The target is a fungal BAH domain-containing protein.

Target sequence: MADAETCELSASHPPKPAATKSFTALLPEIKHQLIHLRHDHDKHEPEYFQDVAALSDVDLTAFDSDDIVAVRAGKVAYGVLIFGKVRLGKSNGGYIFVRWFVGGDDLDGDGVVEASEGEVEYKFHSFYTEDRHDAKPGERKYRAIMGEADELFFFSE

Starting minibinder: SRRERIRKIIRRIRLVIRQIRRNERKLRRSTDGKDRKNRRSFIRFLYEMLEELFEQLEEALEQQ

The two are predicted to dock like this:
């Protein structure tokens, strides 16, 4: 078994069925949470979402599992953490980083689900947002929208 | 059954606690700032898992 006692994320790879299935199950919640996140940030710091400020909520969330361009997965005690890079098709080259969880005792660290029917649970966790305390004047300090060159990494919140 | 569910929850609690202790030992030995940041974040996640498991255990014990 891979080192289940520490979280080592897989290399970045295309989504496998377990990731697309779990993302699809969580999709309504993911869309709702993204809209809520933009709304909350726009109250105090609209820079977070300035790259998609012109998109309606419908256009902002016009994505599904086909828009996952890369995932990284890490095995935990009784499940898998999945980090996904999701293309925002209505944006100009924008992406979001999403973290979610697939719970089950027999899951592989690569996100392959082998658990029996009814033993798997899905949980949305978070989106990556950036607050650069080291930003110089004129530099971007806040963002929630990633670019094509940005690679997935472990984030907690 | 209720008994089987409680046993499953307790097994998961033991696994999470073991993973927490292992990662805390690795954190104490780590001198790389990026590794330390990531390991603290993972430990925080493990404590959140543990909290959820204790809630599930409490619910299972109260279902009588």
């Amino acid at each position: 078994m891979a080192d289940a006692e520490t979280c080592e994320l897989s290399a970045s790879h295309p989504p496998k069925p377990a990731a697309t299935k779990s993302f699809t199950a969580l999709l309504p919640e993911i869309k709702h949470q993204l809209i809520h996140l933009r709304h909350d940030h726009d109250k105090h710091e609209p820079e977070y979402f300035q790259d998609v400020a012109a998109l309606s909520d419908v256009d902002l969330t016009a994505f599904d599992s086909d828009d996952i361009v890369a995932v990284r997965a890490g095995k935990v005690a009784y499940g898998v953490l999945i980090f996904g890079k999701v293309r925002l098709g209505k944006s100009n080259g924008g992406y979001i980083f999403v973290r979610w969880f697939v719970g089950g005792d027999d899951l592989d660290g690569d996100g392959v689900v082998e658990a029996s029917e009814g033993e798997v649970e899905y949980k949305f966790h978070s989106f990556y947002t950036e607050d650069r305390h080291d930003a110089k004047p004129g530099e971007r300090k806040y963002r929630a929208i990633m670019g094509e060159a940005d690679e997935l990494f472990f984030f907690s919140e | 059954s209720r008994r089987e569910r409680i046993r499953k929850i307790i097994r998961r609690i033991r696994l999470v606690i073991r993973q927490i202790r292992r990662n805390e030992r690795k954190l104490r030995r780590s001198t790389d700032g990026k590794d330390r940041k990531n390991r603290r974040s993972f430990i925080r996640f493990l404590y959140e898992m543990l909290e959820e498991l204790f809630e599930q255990l409490e619910e299972a014990l109260e279902q009588q």

Every structure and outcome described here comes from computational prediction, not from measurement.

Next to the starting design, the mutant carrying Val16Leu and Phe45Leu is predicted to bind better. The starting binder cannot be placed reliably, whereas here Leu16, on the first helix, meets target Ala77, and Leu45, on the second, nestles against target Leu81, Arg99 and Phe154. Either leucine or both could account for the gain. This mutant becomes the template, the design on which further mutations are made.

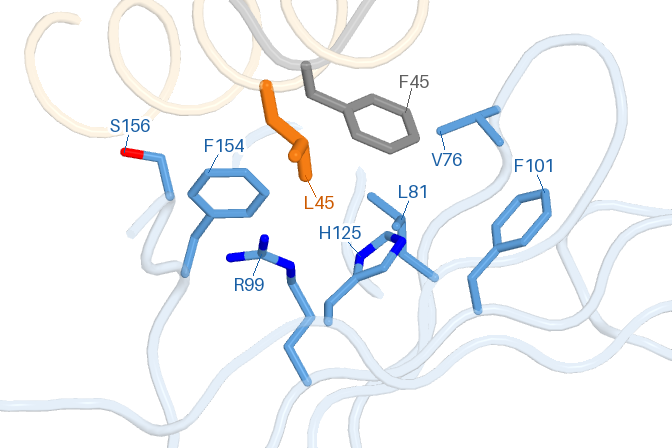
Phe45Leu, with the old side chain gray, the new one orange, and target residues including Leu81, Arg99 and Phe154 blue. These views use one predicted model apiece and draw its polar contacts as dashes; a bond that most other predictions lack is treated as absent in the text.

For Leu16Val with Asn38Arg, computed binding is on par with that of the template, which is retained. Binder residue 16 moves from target Ala77 to Tyr78, and residue 38, on the second helix, trades packing against target Cys7 for glancing contacts. The binder shifts and loses interactions with target Glu8, Lys75 and Val76, at no evident cost.

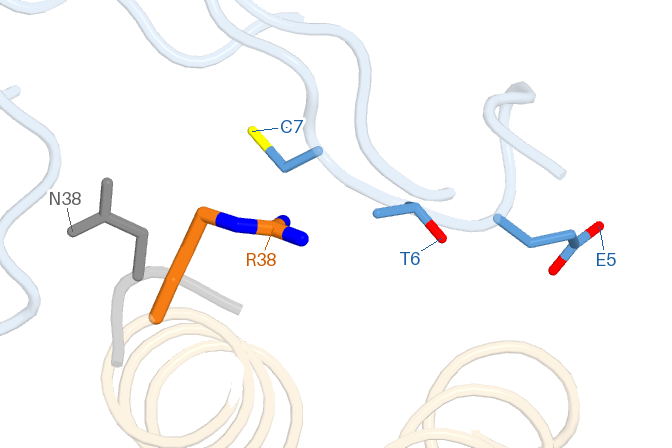
Asn38Arg beside target Glu5, Thr6 and Cys7.

With Asn23Ser, the binder is expected to bind just as before. Either polar side chain on the first helix only grazes target Glu8, so little seems at stake. The template keeps Asn23.

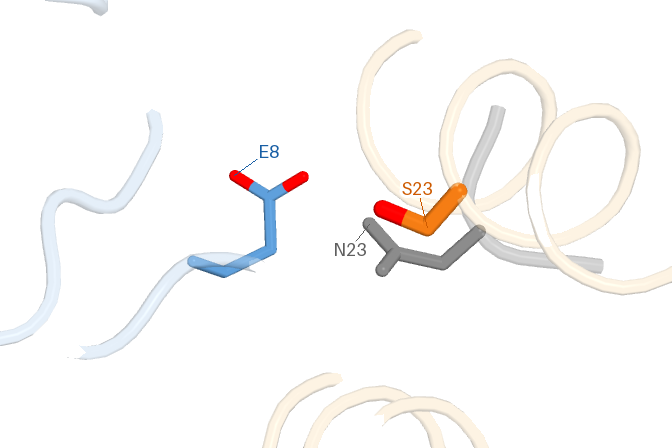
Asn23Ser beside target Glu8.

Introducing Glu48Gln into the second helix preserves predicted affinity. Glutamate brushes target Ser156, and glutamine brushes Arg99 as well, suggesting that the charge matters little at this fringe. The mutation is not kept.

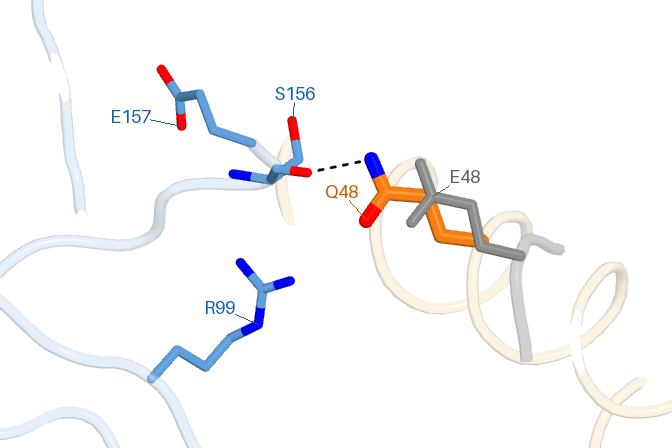
Glu48Gln near target Arg99, Ser156 and Glu157.

After Lys8His and Arg44Gln, the binder is predicted to bind far more loosely, and it has no dependable placement. In the template, Lys8 on the first helix skims target Asp105, while Arg44 on the second hydrogen-bonds to target Ser156. Losing that bond or the positive charges may be responsible, but the two mutations cannot be separated.

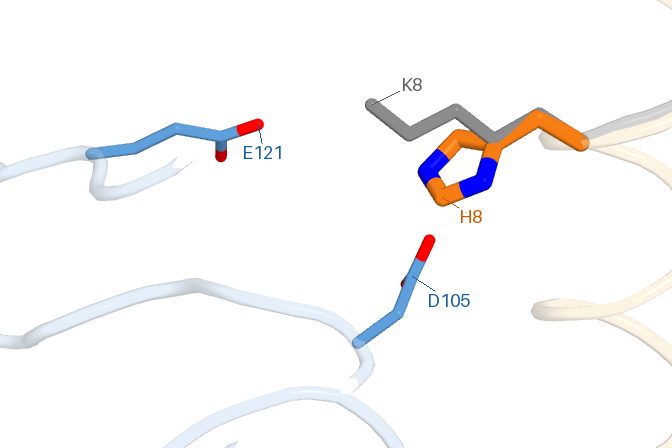
Lys8His overlaid on the template's pose, with target Asp105 and Glu121.

What Arg11Lys and Asn23His do to modelled binding is essentially nothing. On the first helix, residue 11 gives up a faint contact with target Asp105, and His23 stays as marginal to target Glu8 as the asparagine. The template stands.

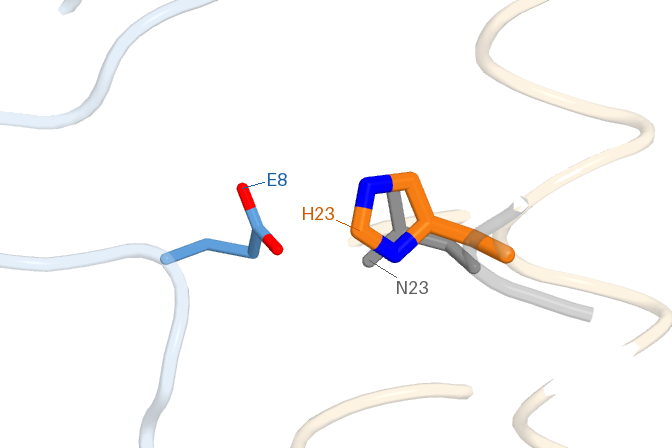
Asn23His beside target Glu8.

Next to the template, the mutant with Asp35Glu and Arg39Met is predicted to bind equally well, and neither second-helix mutation is kept. Residue 35 has no lasting target contact in either form. Methionine forfeits the salt bridge from Arg39 to target Glu8, a loss perhaps offset by new packing of binder Gln19 against target Ala77.

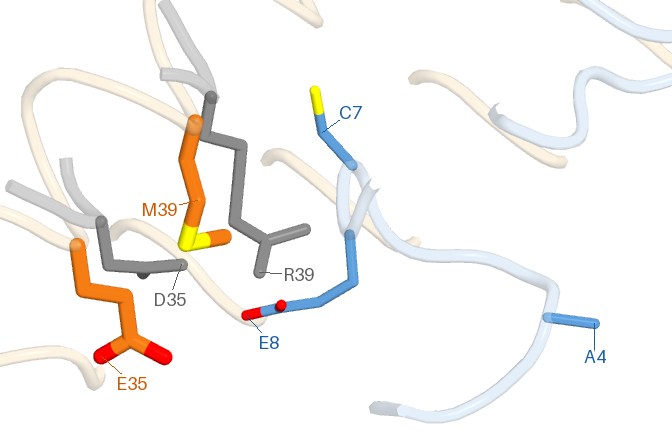
Asp35Glu and Arg39Met with target Ala4, Cys7 and Glu8.

For Lys8Ala with Leu53Phe, computed binding is much weaker than the template's, and the binder's position becomes uncertain. Lys8 hardly reaches target Asp105, whereas Leu53, on the second helix, rests against target Tyr78. A bulkier ring might crowd that tyrosine, although removal of the lysine could also contribute.

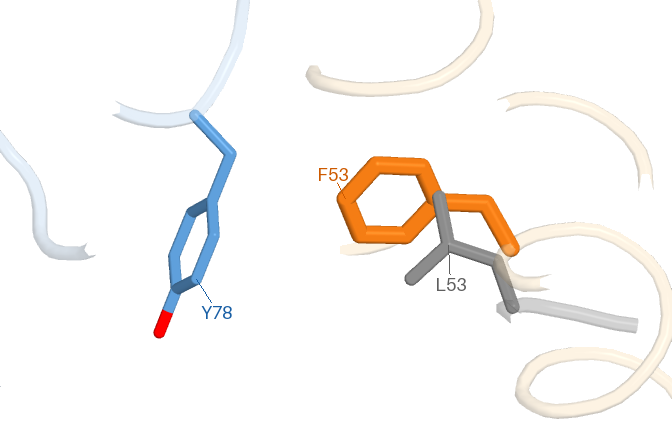
Leu53Phe beside target Tyr78.

With Asn38Glu, the binder is expected to bind far more avidly. The asparagine lies against target Cys7; the glutamate instead forms a salt bridge with target Arg72 and leans on Phe154. Its extra length and negative charge appear to suit this basic residue, which neither asparagine nor arginine engages. Binder Phe42 loses contact with target Val76 and Phe154, evidently an affordable price. This mutant becomes the template.

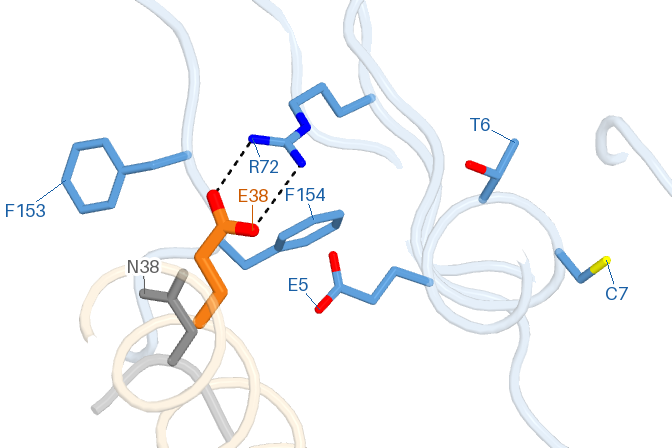
Asn38Glu among target Cys7, Arg72 and Phe154.

Introducing Leu45Tyr sharply lowers predicted affinity and leaves no trustworthy bound arrangement. In the current template, Leu45 fits among target Leu81, Phe83, Arg99 and Ser156. This partly hydrophobic pocket probably accommodates a branched aliphatic group more readily than a long, hydroxyl-bearing ring.

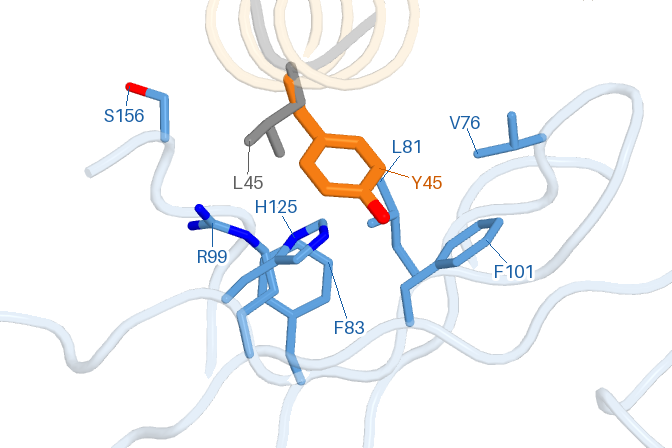
Leu45Tyr overlaid on the template's pose, with target Leu81, Phe83 and Arg99.

After Lys26Phe and Leu53Ala, the modelled binder holds much more loosely. Residue 26, on the first helix, exchanges a salt bridge with target Glu8 for packing against Glu5, and Ala53 falls short of target Tyr78. Binder Glu38 also slips off target Phe154. Both lost charge pairing and lost hydrophobic contact are plausible causes.

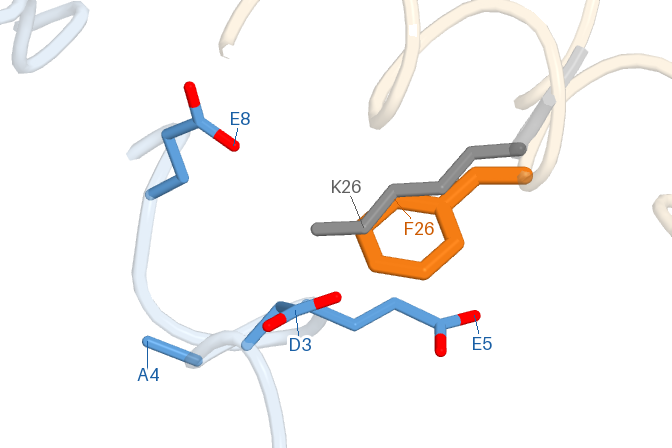
Lys26Phe near target Glu5 and Glu8.

What Asp35Glu alone does to predicted binding is reduce it greatly. Neither acid makes a steady target contact, yet the binder shifts, and its Gln19, Arg22 and Asn23 lose their polar links to target Glu8. The contacts do not explain why one extra methylene moves the binder. The same mutation is tolerated alongside Arg39Met in the earlier template, so its effect seems to depend on context.

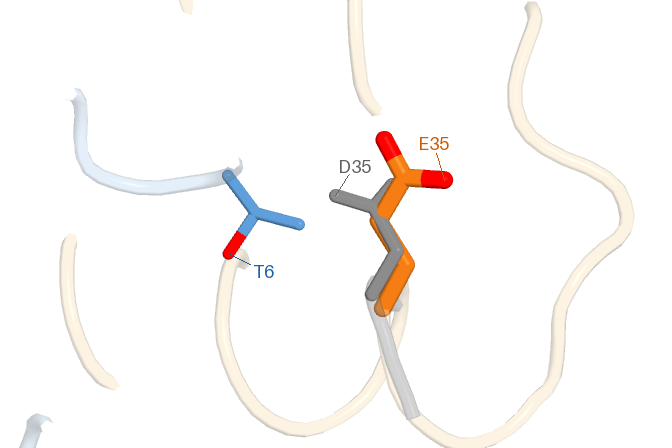
Asp35Glu near target Thr6, with the template overlaid on the mutant's pose.

Next to the template, the mutant combining Arg39Met and Leu45Tyr is predicted to bind far worse. Met39 lies against target Thr6 and Cys7, with no salt bridge to Glu8. Tyr45 keeps target Leu81 and Arg99 but exchanges Phe83 and Ser156 for His125 and Phe154. As the binder shifts, its Ser41 loses a hydrogen bond to the target's Phe154 backbone, and its Phe42 leaves target Leu9 and Gly74. The tyrosine, damaging by itself, may suffice to explain the decline.

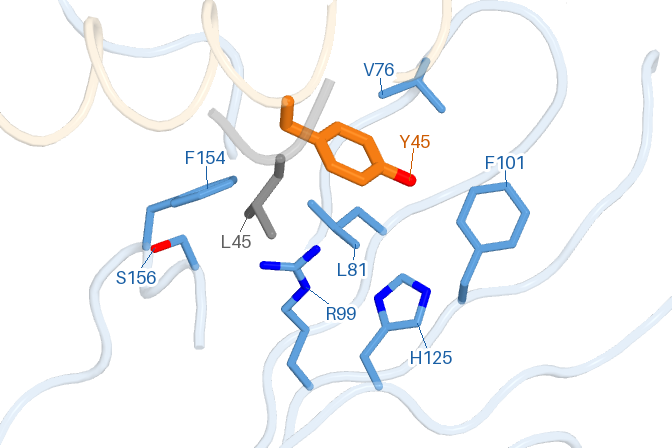
Leu45Tyr among target Leu81, Arg99, His125 and Phe154.

For the reversion Leu45Phe, computed binding is much weaker than the template's. The ring touches target Leu81, Arg99 and His125 but misses Phe83 and Ser156. Binder Arg39, Arg44 and Met49 also lose contact with target Glu8, Ser156 and Leu81, respectively. Because phenylalanine lacks a hydroxyl, size and shape are the likelier problem for both aromatic residues.

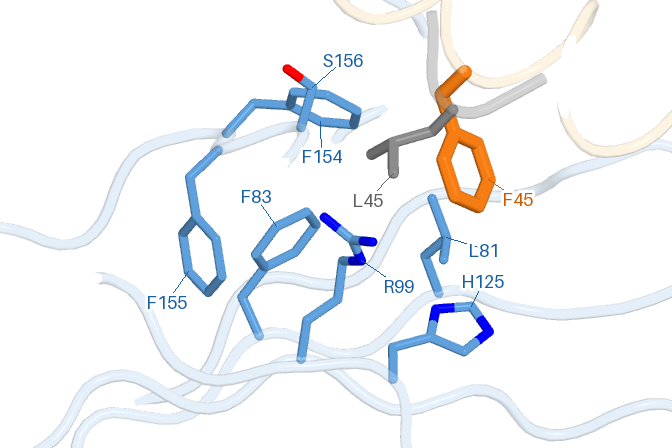
Leu45Phe among target Leu81, Phe83, Arg99 and His125.

With Arg12Ala and Leu16Phe, the binder is expected to bind far less avidly, and no convincing complex emerges. In the template, both first-helix residues lie against target Tyr78, and Arg12 forms salt bridges with target Asp105 and Glu121. Alanine cannot make those bridges, and phenylalanine may crowd the tyrosine; their shares of the loss are unresolved.

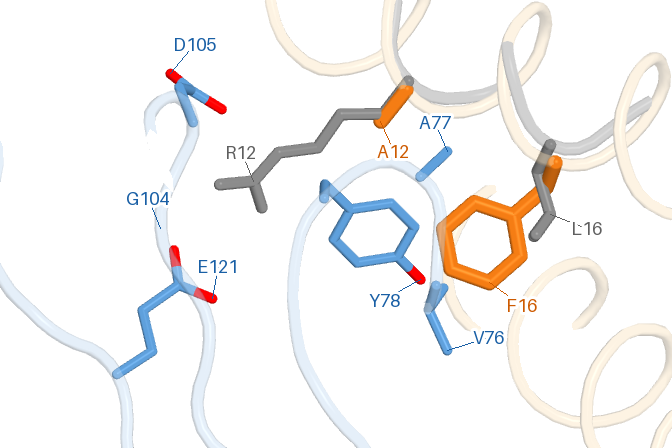
Arg12Ala and Leu16Phe overlaid on the template's pose, with target Tyr78, Asp105 and Glu121.

Introducing Lys8Tyr and Ser41Glu greatly lowers predicted affinity, leaving the binding geometry in doubt. Lys8 only skirts target Asp105, but Ser41, on the second helix, hydrogen-bonds to the backbone of target Phe154. A larger, charged glutamate is probably a poor substitute for that hydroxyl, though Tyr8 may share the blame.

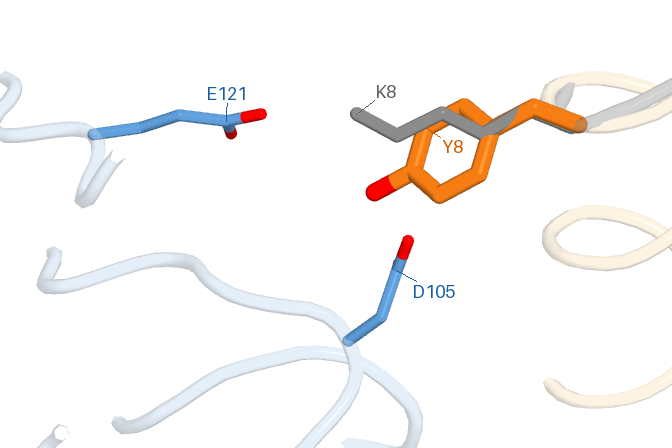
Lys8Tyr overlaid on the template's pose, with target Asp105 and Glu121.

After Glu52Ile and Leu53Asn, the binder is predicted to bind much more loosely. Isoleucine removes the second helix's salt bridge to target Lys123, and binder Met49 parts from target Leu81. Asn53 still touches target Tyr78 and even hydrogen-bonds to it, but that bond apparently cannot make up for what the pair gives away.

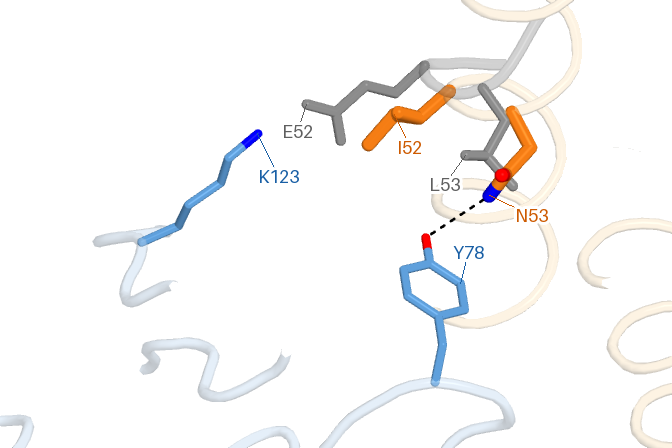
Glu52Ile and Leu53Asn beside target Lys123 and Tyr78.

What Arg12Tyr does to modelled binding is reduce it severely. The arginine's contacts with target Tyr78, Asp105 and Glu121 disappear, and in the repositioned binder Tyr12 merely grazes target Thr24. Binder Arg39 also loses its bridge to target Glu8. An uncharged ring seems unable to replace a long cation at this acidic patch.

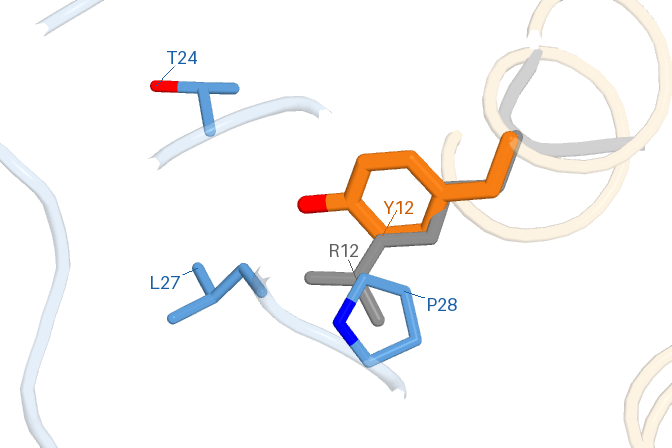
Arg12Tyr near target Thr24, Leu27 and Pro28, with the template overlaid on the mutant's pose.

The best design carries Val16Leu, Asn38Glu and Phe45Leu. It has a confidently modelled interface and is predicted to bind far better than the starting design.

Final sequence: SRRERIRKIIRRIRLLIRQIRRNERKLRRSTDGKDRKERRSFIRLLYEMLEELFEQLEEALEQQ

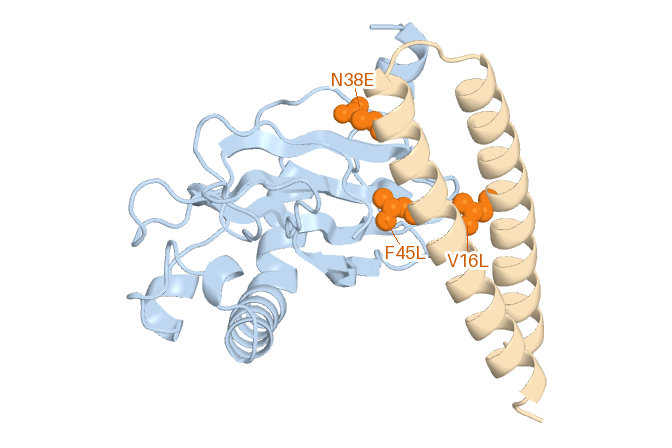
The whole final complex, with the target pale blue, the binder pale orange and the mutated side chains as orange spheres.

The predictions favor a binder with a closely fitted hydrophobic center bordered by complementary charges. At the center, position 45 is best served by leucine, against target Leu81, Phe83 and Arg99. Binder Phe42, Leu46 and Met49 extend this nonpolar surface, though they are not themselves varied, and Leu16 and Leu53 meet target Tyr78.

At the border, single mutations support glutamate at 38, facing target Arg72, and arginine at 12, facing target Asp105 and Glu121. Paired mutations suggest, less firmly, keeping Glu52 for target Lys123, Ser41 for the target's Phe154 backbone and Arg44 for target Ser156. Target Glu8 gathers hydrogen-bond donors and cations from binder positions 19, 22, 23, 26 and 39, although 23 and 39 tolerate change in the earlier template.

The predictions disfavor aromatic rings at 45, loss of the cation at 12 and, in the best design, glutamate at 35. Every replacement of Lys8 or Leu53 also fares poorly, but always beside another mutation, so the case for preserving these two is less certain.